# Shaping a nanobody against a Streptomyces restriction endonuclease

The target is a restriction endonuclease, a DNA-cutting enzyme, from Streptomyces, and the sequence may cover just one domain. The site combines a helical face bearing charged side chains, neighbouring strands, and a glycine-rich loop.

Target: MQFQQRETTSEWMVERGNPAKGFAQYAHLGAIDELMEKSPELRATIGTDYMVTPDITVSIPDDSAGLMGGAPWLHAAISCKWTIRSDRVQNIRHEFNGLIRHRRGRQPHLITVTAEPLPSRIVAIARGTGELDAVYHVAYDALDQAVRRVGNEKQLADWEECVNLRRILPYERLAETLIRW

Starting nanobody: QVQLQESGGGLVQAGDSLRLSCAASGRTSSIYEMGWFRQAPGKEREFVAGIFMYTSYTHYADFVKGRFTISRDNVKNTVYLQMNSLKPEDTAVYYCAARRYYYEGGSFGDVIYWGQGTQVTVSS

Computed backbone of the complex, before any changes:
């Protein structure tokens, strides 16, 4: 799945598989990579938590730099998962915590897109105190109807709480949300 | 240190094409941007084109107007400038440049490395 987004006053790039260090907020981490290549002892001490490669990146050019322009600003990092098991919830949170902790400058939007059929799995990742902005579901309407029709009281309450707080959203609203923020 | 070696310059006629290459060696793993500048006699060095090494992002000076294309081969640490529809005003020494991040003395910085330059001459 690939999408491109353009705003009338700015040009965004949507790309797959680019490491965070390619973007302005994380470019300094390239210098750490060089040190780590030459010192296994340092690698064992620091680990690789700073090494994040989001599934999809949305970036904006930076015209302020001296040589040729600056590295583009990471506007959003998107984790794309067909399904979300509990181990993947923790992996997504870990990855996004790396993007929070190691940034210099503006925080990118941190987003998960999924086709997960089980509402409880979606609720599990949508909760939290700040590792991601929201979960966007590719078949939101069908899933929302299913929860409302056949969910028990707990399932419905959990789902509605996340929906009302805009922590679970339809995928078709993603481009509009990124443009506004 | 980073060393940059340009090649591919020469004498051509207006309307011809030419392809410049720039191979980087040394501390290349933290190079995040490479590109080309040019300098005609008596003029300031001016930006031509740039490419980021970790994204698909490229950018060009306005005077290029789709005539030049920058590309890269990350395995060879080499960037290329394909110059089409050359005009006499494109005559200049073309310099390869690379920006590298470093960490030293408890802080981060960057540095720009320059090649020796390659002469491009376009006769009318």
């Amino acid at each position: 799945m690939q999408f491109q987004q353009r705003e009338t006053t700015s040009e965004w790039m949507v790309e797959r598989g680019n490491p965070a260090k390619g973007f302005a907020q994380y470019a300094h981490l390239g210098a750490i990579d060089e040190l780590m290549e030459k010192s296994p002892e340092l690698r064992a001490t620091i680990g690789t938590d700073y090494m994040v490669t989001p599934d999809i990146t949305v970036s904006i050019p930076d015209d302020s730099a001296g040589l040729m322009g600056g590295a583009p600003w990471l506007h959003a990092a998107i984790s794309c998962k067909w399904t979300i098991r509990s181990d993947r919830v923790q992996n997504i949170r870990h990855e996004f915590n790396g993007l929070i902790r190691h940034r210099r400058g503006r925080q990118p939007h941190l987003i998960t897109v999924t086709a997960e059929p089980l509402p409880s799995r979606i609720v599990a990742i949508a909760r939290g105190t700040g590792e991601l902005d929201a979960v966007y579901h590719v078949a939101y309407d069908a899933l929302d109807q299913a929860v409302r029709r056949v969910g028990n009281e707990k399932q419905l309450a959990d789902w509605e709480e996340c929906v009302n707080l805009r922590r679970i959203l339809p995928y078709e609203r993603l481009a509009e949300t990124l443009i506004r923020w | 240190q980073v060393q940059l070696q340009e090649s591919g310059g020469g004498l051509v006629q207006a309307g011809d094409s030419l392809r410049l290459s720039c191979a980087a060696s040394g501390r290349t793993s933290s190079i995040y941007e490479m590109g080309w500048f040019r300098q005609a006699p008596g003029k300031e060095r001016e930006f031509v084109a740039g490419i980021f090494m970790y994204t698909s992002y490229t950018h060009y000076a306005d005077f290029v107007k789709g005539r030049f294309t920058i590309s890269r081969d990350n395995v060879k640490n080499t960037v290329y400038l394909q110059m089409n529809s050359l005009k006499p005003e494109d005559t200049a020494v073309y310099y390869c440049a690379a920006r590298r991040y470093y960490y030293e003395g408890g802080s981060f910085g960057d540095v720009i490395y320059w090649g020796q330059g390659t002469q491009v001459t376009v006769s009318s």

Numbering runs sequentially along each chain, without an antibody scheme. All structures and outcomes here are computed, and none has been checked by experiment. Every swap is in the nanobody, and each variant is compared with the baseline, the best design so far.

## 1. What does R27N/Y32Q do in CDR1?

The pair is expected to enhance affinity. R27 rests against target E34, whereas N27 hydrogen-bonds to target K38. Y32 has no steady partner, but Q32 bonds to the backbone of target K21, and binder S29 also gains a bond to K21. Neutral amides may suit this mixed-charge surface, though neither swap is tested alone. Both enter the baseline.

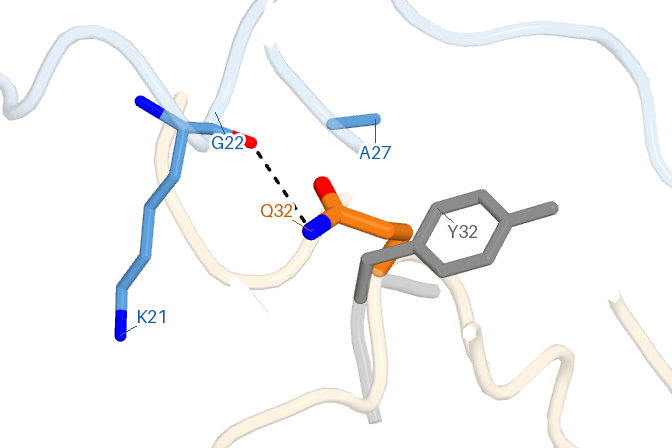
Y32Q is shown near target K21, G22 and A27, with the old side chain gray, the new one orange and target residues blue. Dashes in these pictures mark polar contacts in a single prediction; the text follows the consensus of the predictions, so the two can differ.

## 2. How does F52Y/S56Y fare in CDR2?

Predicted affinity is lower. Y52 keeps the ring's contact with target G70, A71 and P72 and adds a bond to the G70 backbone. Y56 retains a backbone bond to target E15 but loses serine's side-chain bond to it and the contact with target M13. Binder S29 and Y54 also lose backbone bonds. Tyrosine may be too large at 56, although either swap could be responsible.

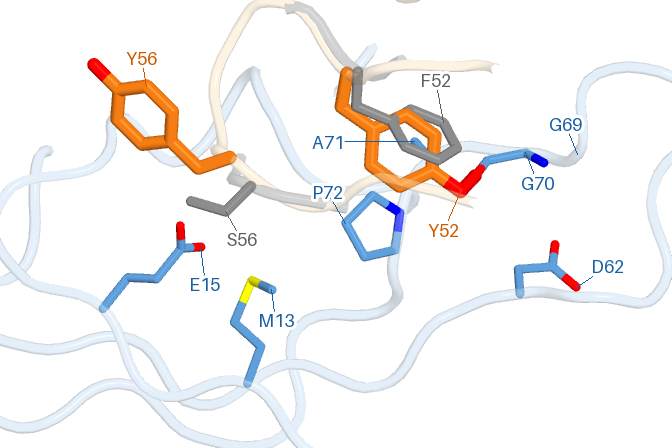
F52Y/S56Y is shown with target M13, E15 and G69 to P72.

## 3. What follows from S56R/Y103Q?

This variant, altered in CDR2 and CDR3, is predicted to bind far worse. It cannot be placed reliably, so its contacts are unknown. The swaps remove the serine that bonds to target E15 and the ring that lies against target L35. Arginine could in principle pair with E15, but may not fit there.

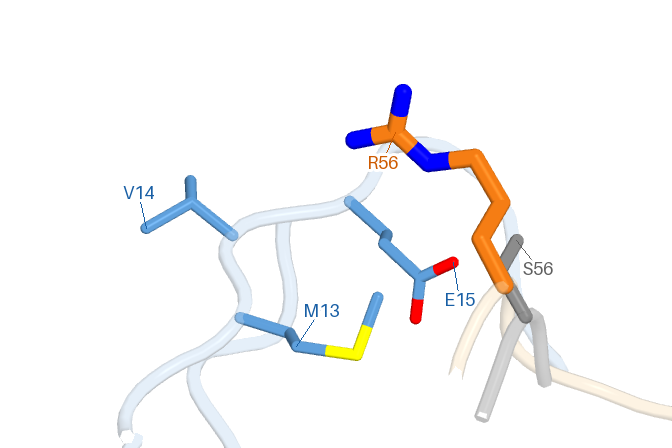
S56R is shown beside target M13, V14 and E15.

## 4. What happens with Y57F/Y101W?

A much weaker binder is expected, again without a trustworthy docking position. In the baseline, Y57 of CDR2 lies against target M13, S59, P61 and P72 and hydrogen-bonds to M13 and S59. Phenylalanine lacks its hydroxyl. In CDR3, tryptophan adds bulk where Y101 meets target A27. Either change might unseat the nanobody.

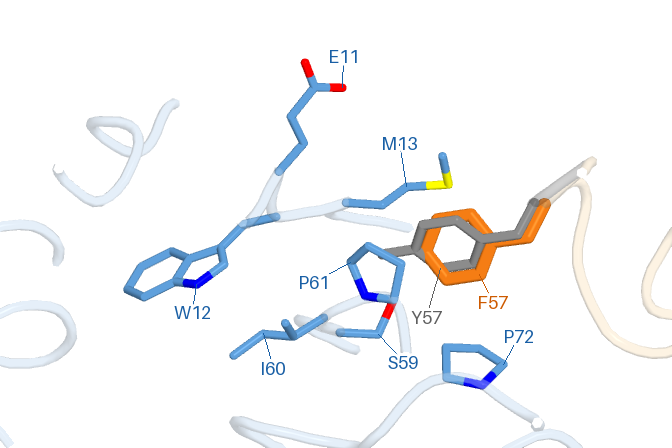
Y57F, laid onto the earlier design's pose, is shown with target M13, S59, P61 and P72.

## 5. What does Y103F change?

Predicted affinity is about the same. Both rings rest on target L35, suggesting that the hydroxyl adds little against this nonpolar partner. Binder E33 moves from target M68 to L67, and binder F37 loses touch with M68. The baseline keeps Y103.

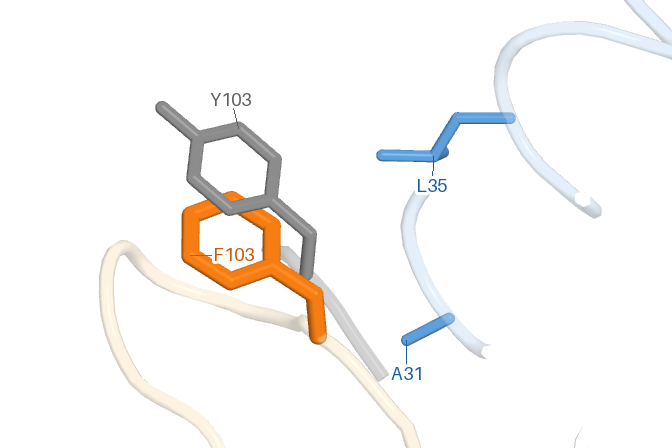
Y103F is shown near target A31 and L35.

## 6. Where does Y102K lead?

This CDR3 swap is predicted to bind better. Y102 only grazes target A31, and K102 only brushes A31 and E34. Lysine's charge may suit the acidic E34, but no salt bridge appears. Binder R99 gains contact with target G69 and a bond to the G70 backbone, so the benefit may be indirect. K102 joins the baseline.

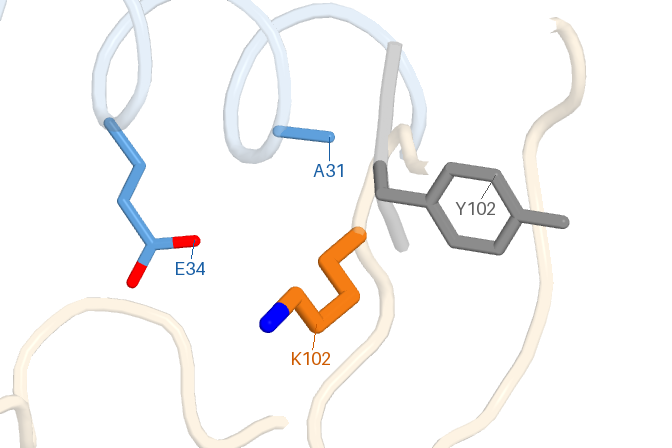
Y102K is shown near target A31 and E34.

## 7. How does the design respond to F108V?

The swap is expected to reduce affinity. F108 in CDR3 spans target H28, A31, I32 and R104, while valine reaches only A31, probably leaving the patch underfilled. Binder S30 and Q32 also lose hydrogen bonds, although S29 gains one to target E37.

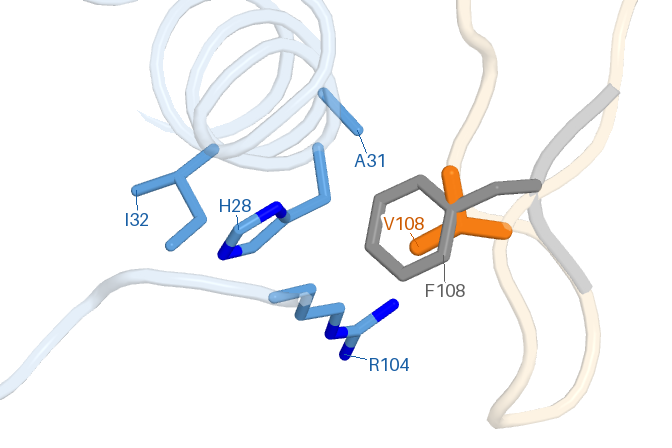
F108V is shown with target H28, A31, I32 and R104.

## 8. What comes of S29G/Y103F?

Predicted affinity is essentially unchanged. S29 in CDR1 skims target K21 and E37, and glycine skims just K21, so there seems little to lose in this pose. F103 again stands in for tyrosine against target L35. Neither swap is kept.

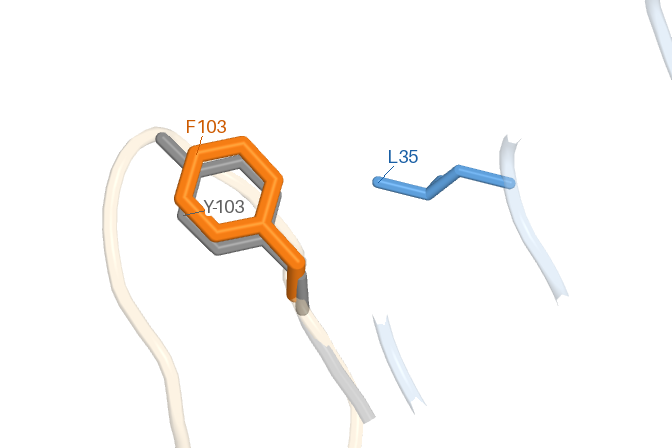
Y103F is shown beside target L35.

## 9. What is the effect of Y101N?

The variant is expected to be a weaker binder. Y101 covers target A27 and H28, but asparagine meets only A27. A small amide probably cannot replace the ring's broad surface, even with new contacts from binder S30 to target G30 and binder R99 to target G70.

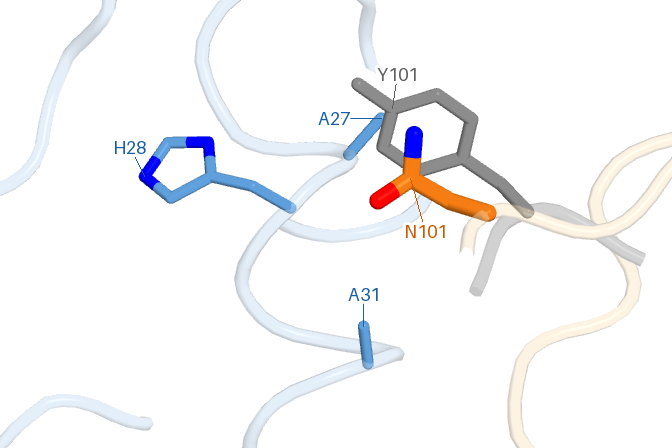
Y101N is shown with target A27, H28 and A31.

## 10. How does S29G/Y101N compare?

It is predicted to bind worse than the baseline. G29 forms a backbone bond to target K21, which serine only skims, but N101 again loses target H28. Since Y101N also falls short alone, it is the likelier cause.

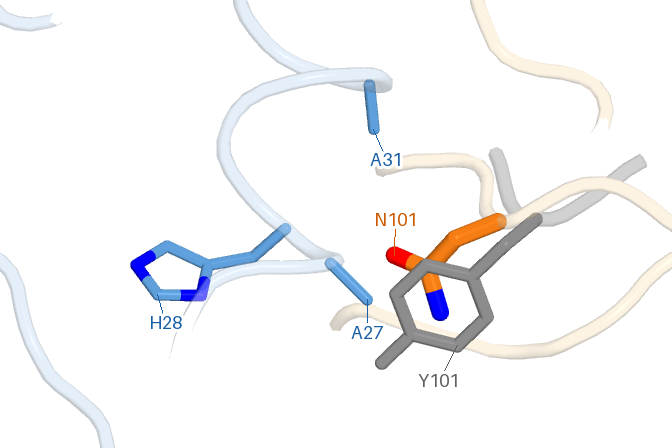
Y101N in the paired variant is shown with target A27, H28 and A31.

## 11. What does E33S/I112K bring?

Predicted affinity is higher. E33 in CDR1 lies against target M68 and bonds to the G69 backbone, while serine makes only faint contact with M68. I112 in CDR3 grazes M68, and lysine has no steady partner. These local contacts do not explain the gain.

The pose shifts, however. Binder F52 gains target G69, T55 gains G22 and H59 gains M68, while binder S30 and Q32 lose hydrogen bonds and F52 leaves target P72. Binder F108 now lies along the glycine-rich loop. The benefit may come from this reseating, and both swaps enter the baseline.

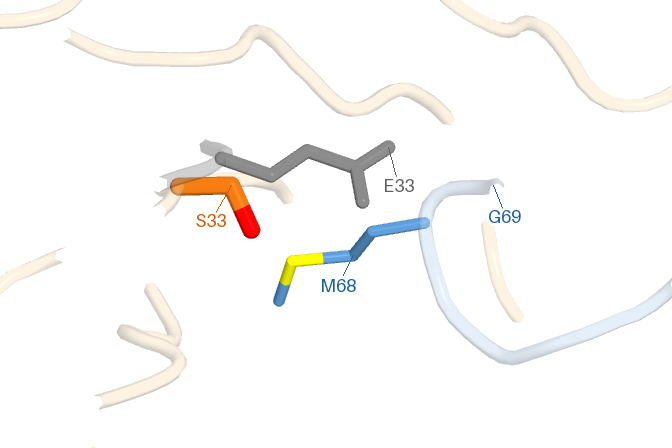
E33S is shown beside target M68 and G69.

## 12. What results from F108V/K112I?

This pair is expected to reduce affinity sharply. F108 covers target S64, A65, G66, G69 and G70, whereas valine sits against H28 instead. Neither residue at 112 holds a steady contact, and binder T55 and H59 give up their recent gains. Losing the ring plausibly matters, as in the earlier pose, but the reversal at 112 may contribute.

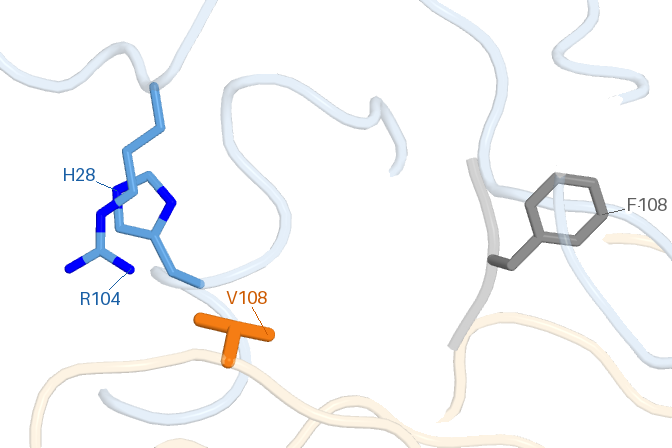
F108V is shown with target H28 and R104, with the old binder laid onto the new pose.

## 13. What does S107E do in CDR3?

The variant is predicted to bind worse. S107 nestles against target G70 and hydrogen-bonds to target D62 and the A71 backbone. Glutamate keeps no lasting contact, and binder R99 and F108 lose part of their hold on the loop. A longer, negative side chain is probably a poor match for this close fit beside an aspartate.

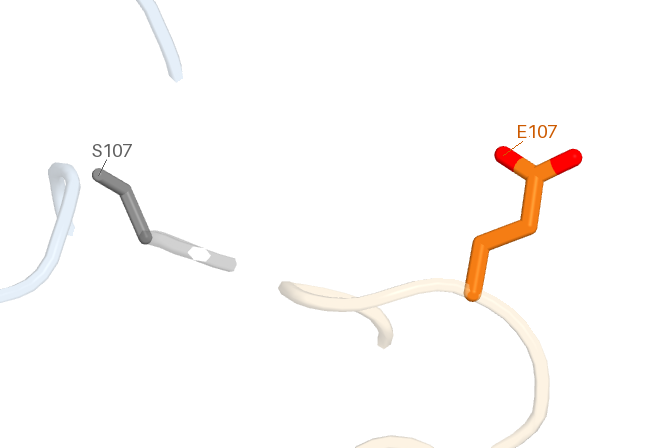
S107E is shown with the old binder laid onto the new pose and no target residue close enough to draw.

## 14. How does S29G/S30G play out in CDR1?

Predicted affinity is much lower. In this pose S29 bonds to target K21 through its backbone and to E37 through its side chain, while S30 rests on target E34. The glycines leave a backbone bond to E37 and only light contact from position 30. Binder F108 also loses target G69 and G70. Added flexibility may compound the loss of the side chains.

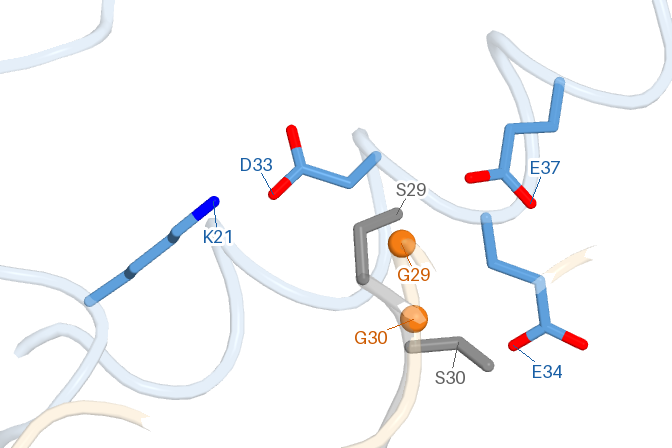
S29G/S30G is shown with target K21, D33, E34 and E37.

## 15. Where does N27R/Q32L leave the design?

It is expected to be a far weaker binder. N27 and Q32 touch the target only lightly. R27 forms a salt bridge with target E37 but presses against the like-charged K38, and L32 settles on target A27. The pose shifts: binder S29 and S30 gain bonds to target E34, while F52, T55 and H59 lose the contacts won with E33S/I112K. Repulsion and reseating may outweigh the salt bridge, though the swaps' effects cannot be separated.

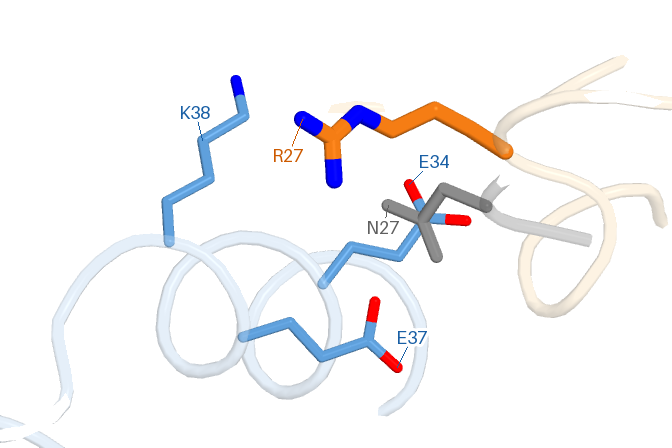
N27R is shown with target E34, E37 and K38.

## What the target wants

The best design carries R27N/Y32Q/E33S/Y102K/I112K. It is predicted to bind far better than the starting nanobody, with a confidently modelled interface.

Final nanobody: QVQLQESGGGLVQAGDSLRLSCAASGNTSSIQSMGWFRQAPGKEREFVAGIFMYTSYTHYADFVKGRFTISRDNVKNTVYLQMNSLKPEDTAVYYCAARRYKYEGGSFGDVKYWGQGTQVTVSS

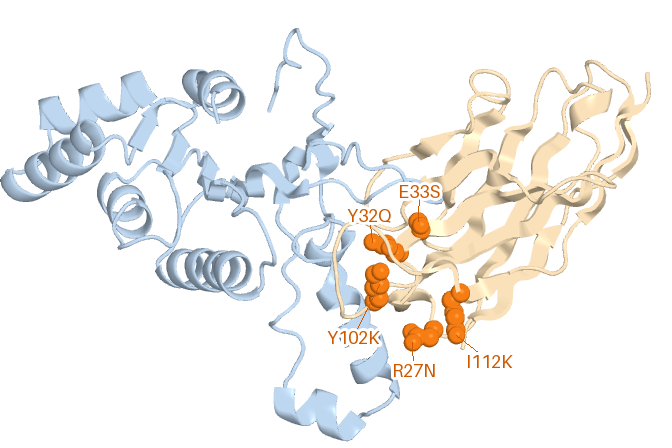
The final complex shows the target in pale blue, the binder in pale orange and the side chains that differ from the start as orange spheres.

The predictions favor aromatic rings at binder F108, along the target's glycine-rich loop, and Y101, against its helical face. They favor a small hydrogen-bonding serine at 107, beside target D62. Paired swaps give less direct support for keeping binder S56 at target E15, Y57 at target S59, and S29 and S30 by target E37 and E34.

Other modelled anchors go untested: framework F37 and F47 on target M68, binder R99 on the loop backbone, and binder R100 in a salt bridge with target E34. The retained swaps make little direct contact in the final pose and may help by letting the nanobody settle.

The predictions argue against shrinking 101 or 108 and against glutamate at 107. More tentatively, they disfavor bulk at 56, glycines at both 29 and 30, and arginine at 27 beside target K38.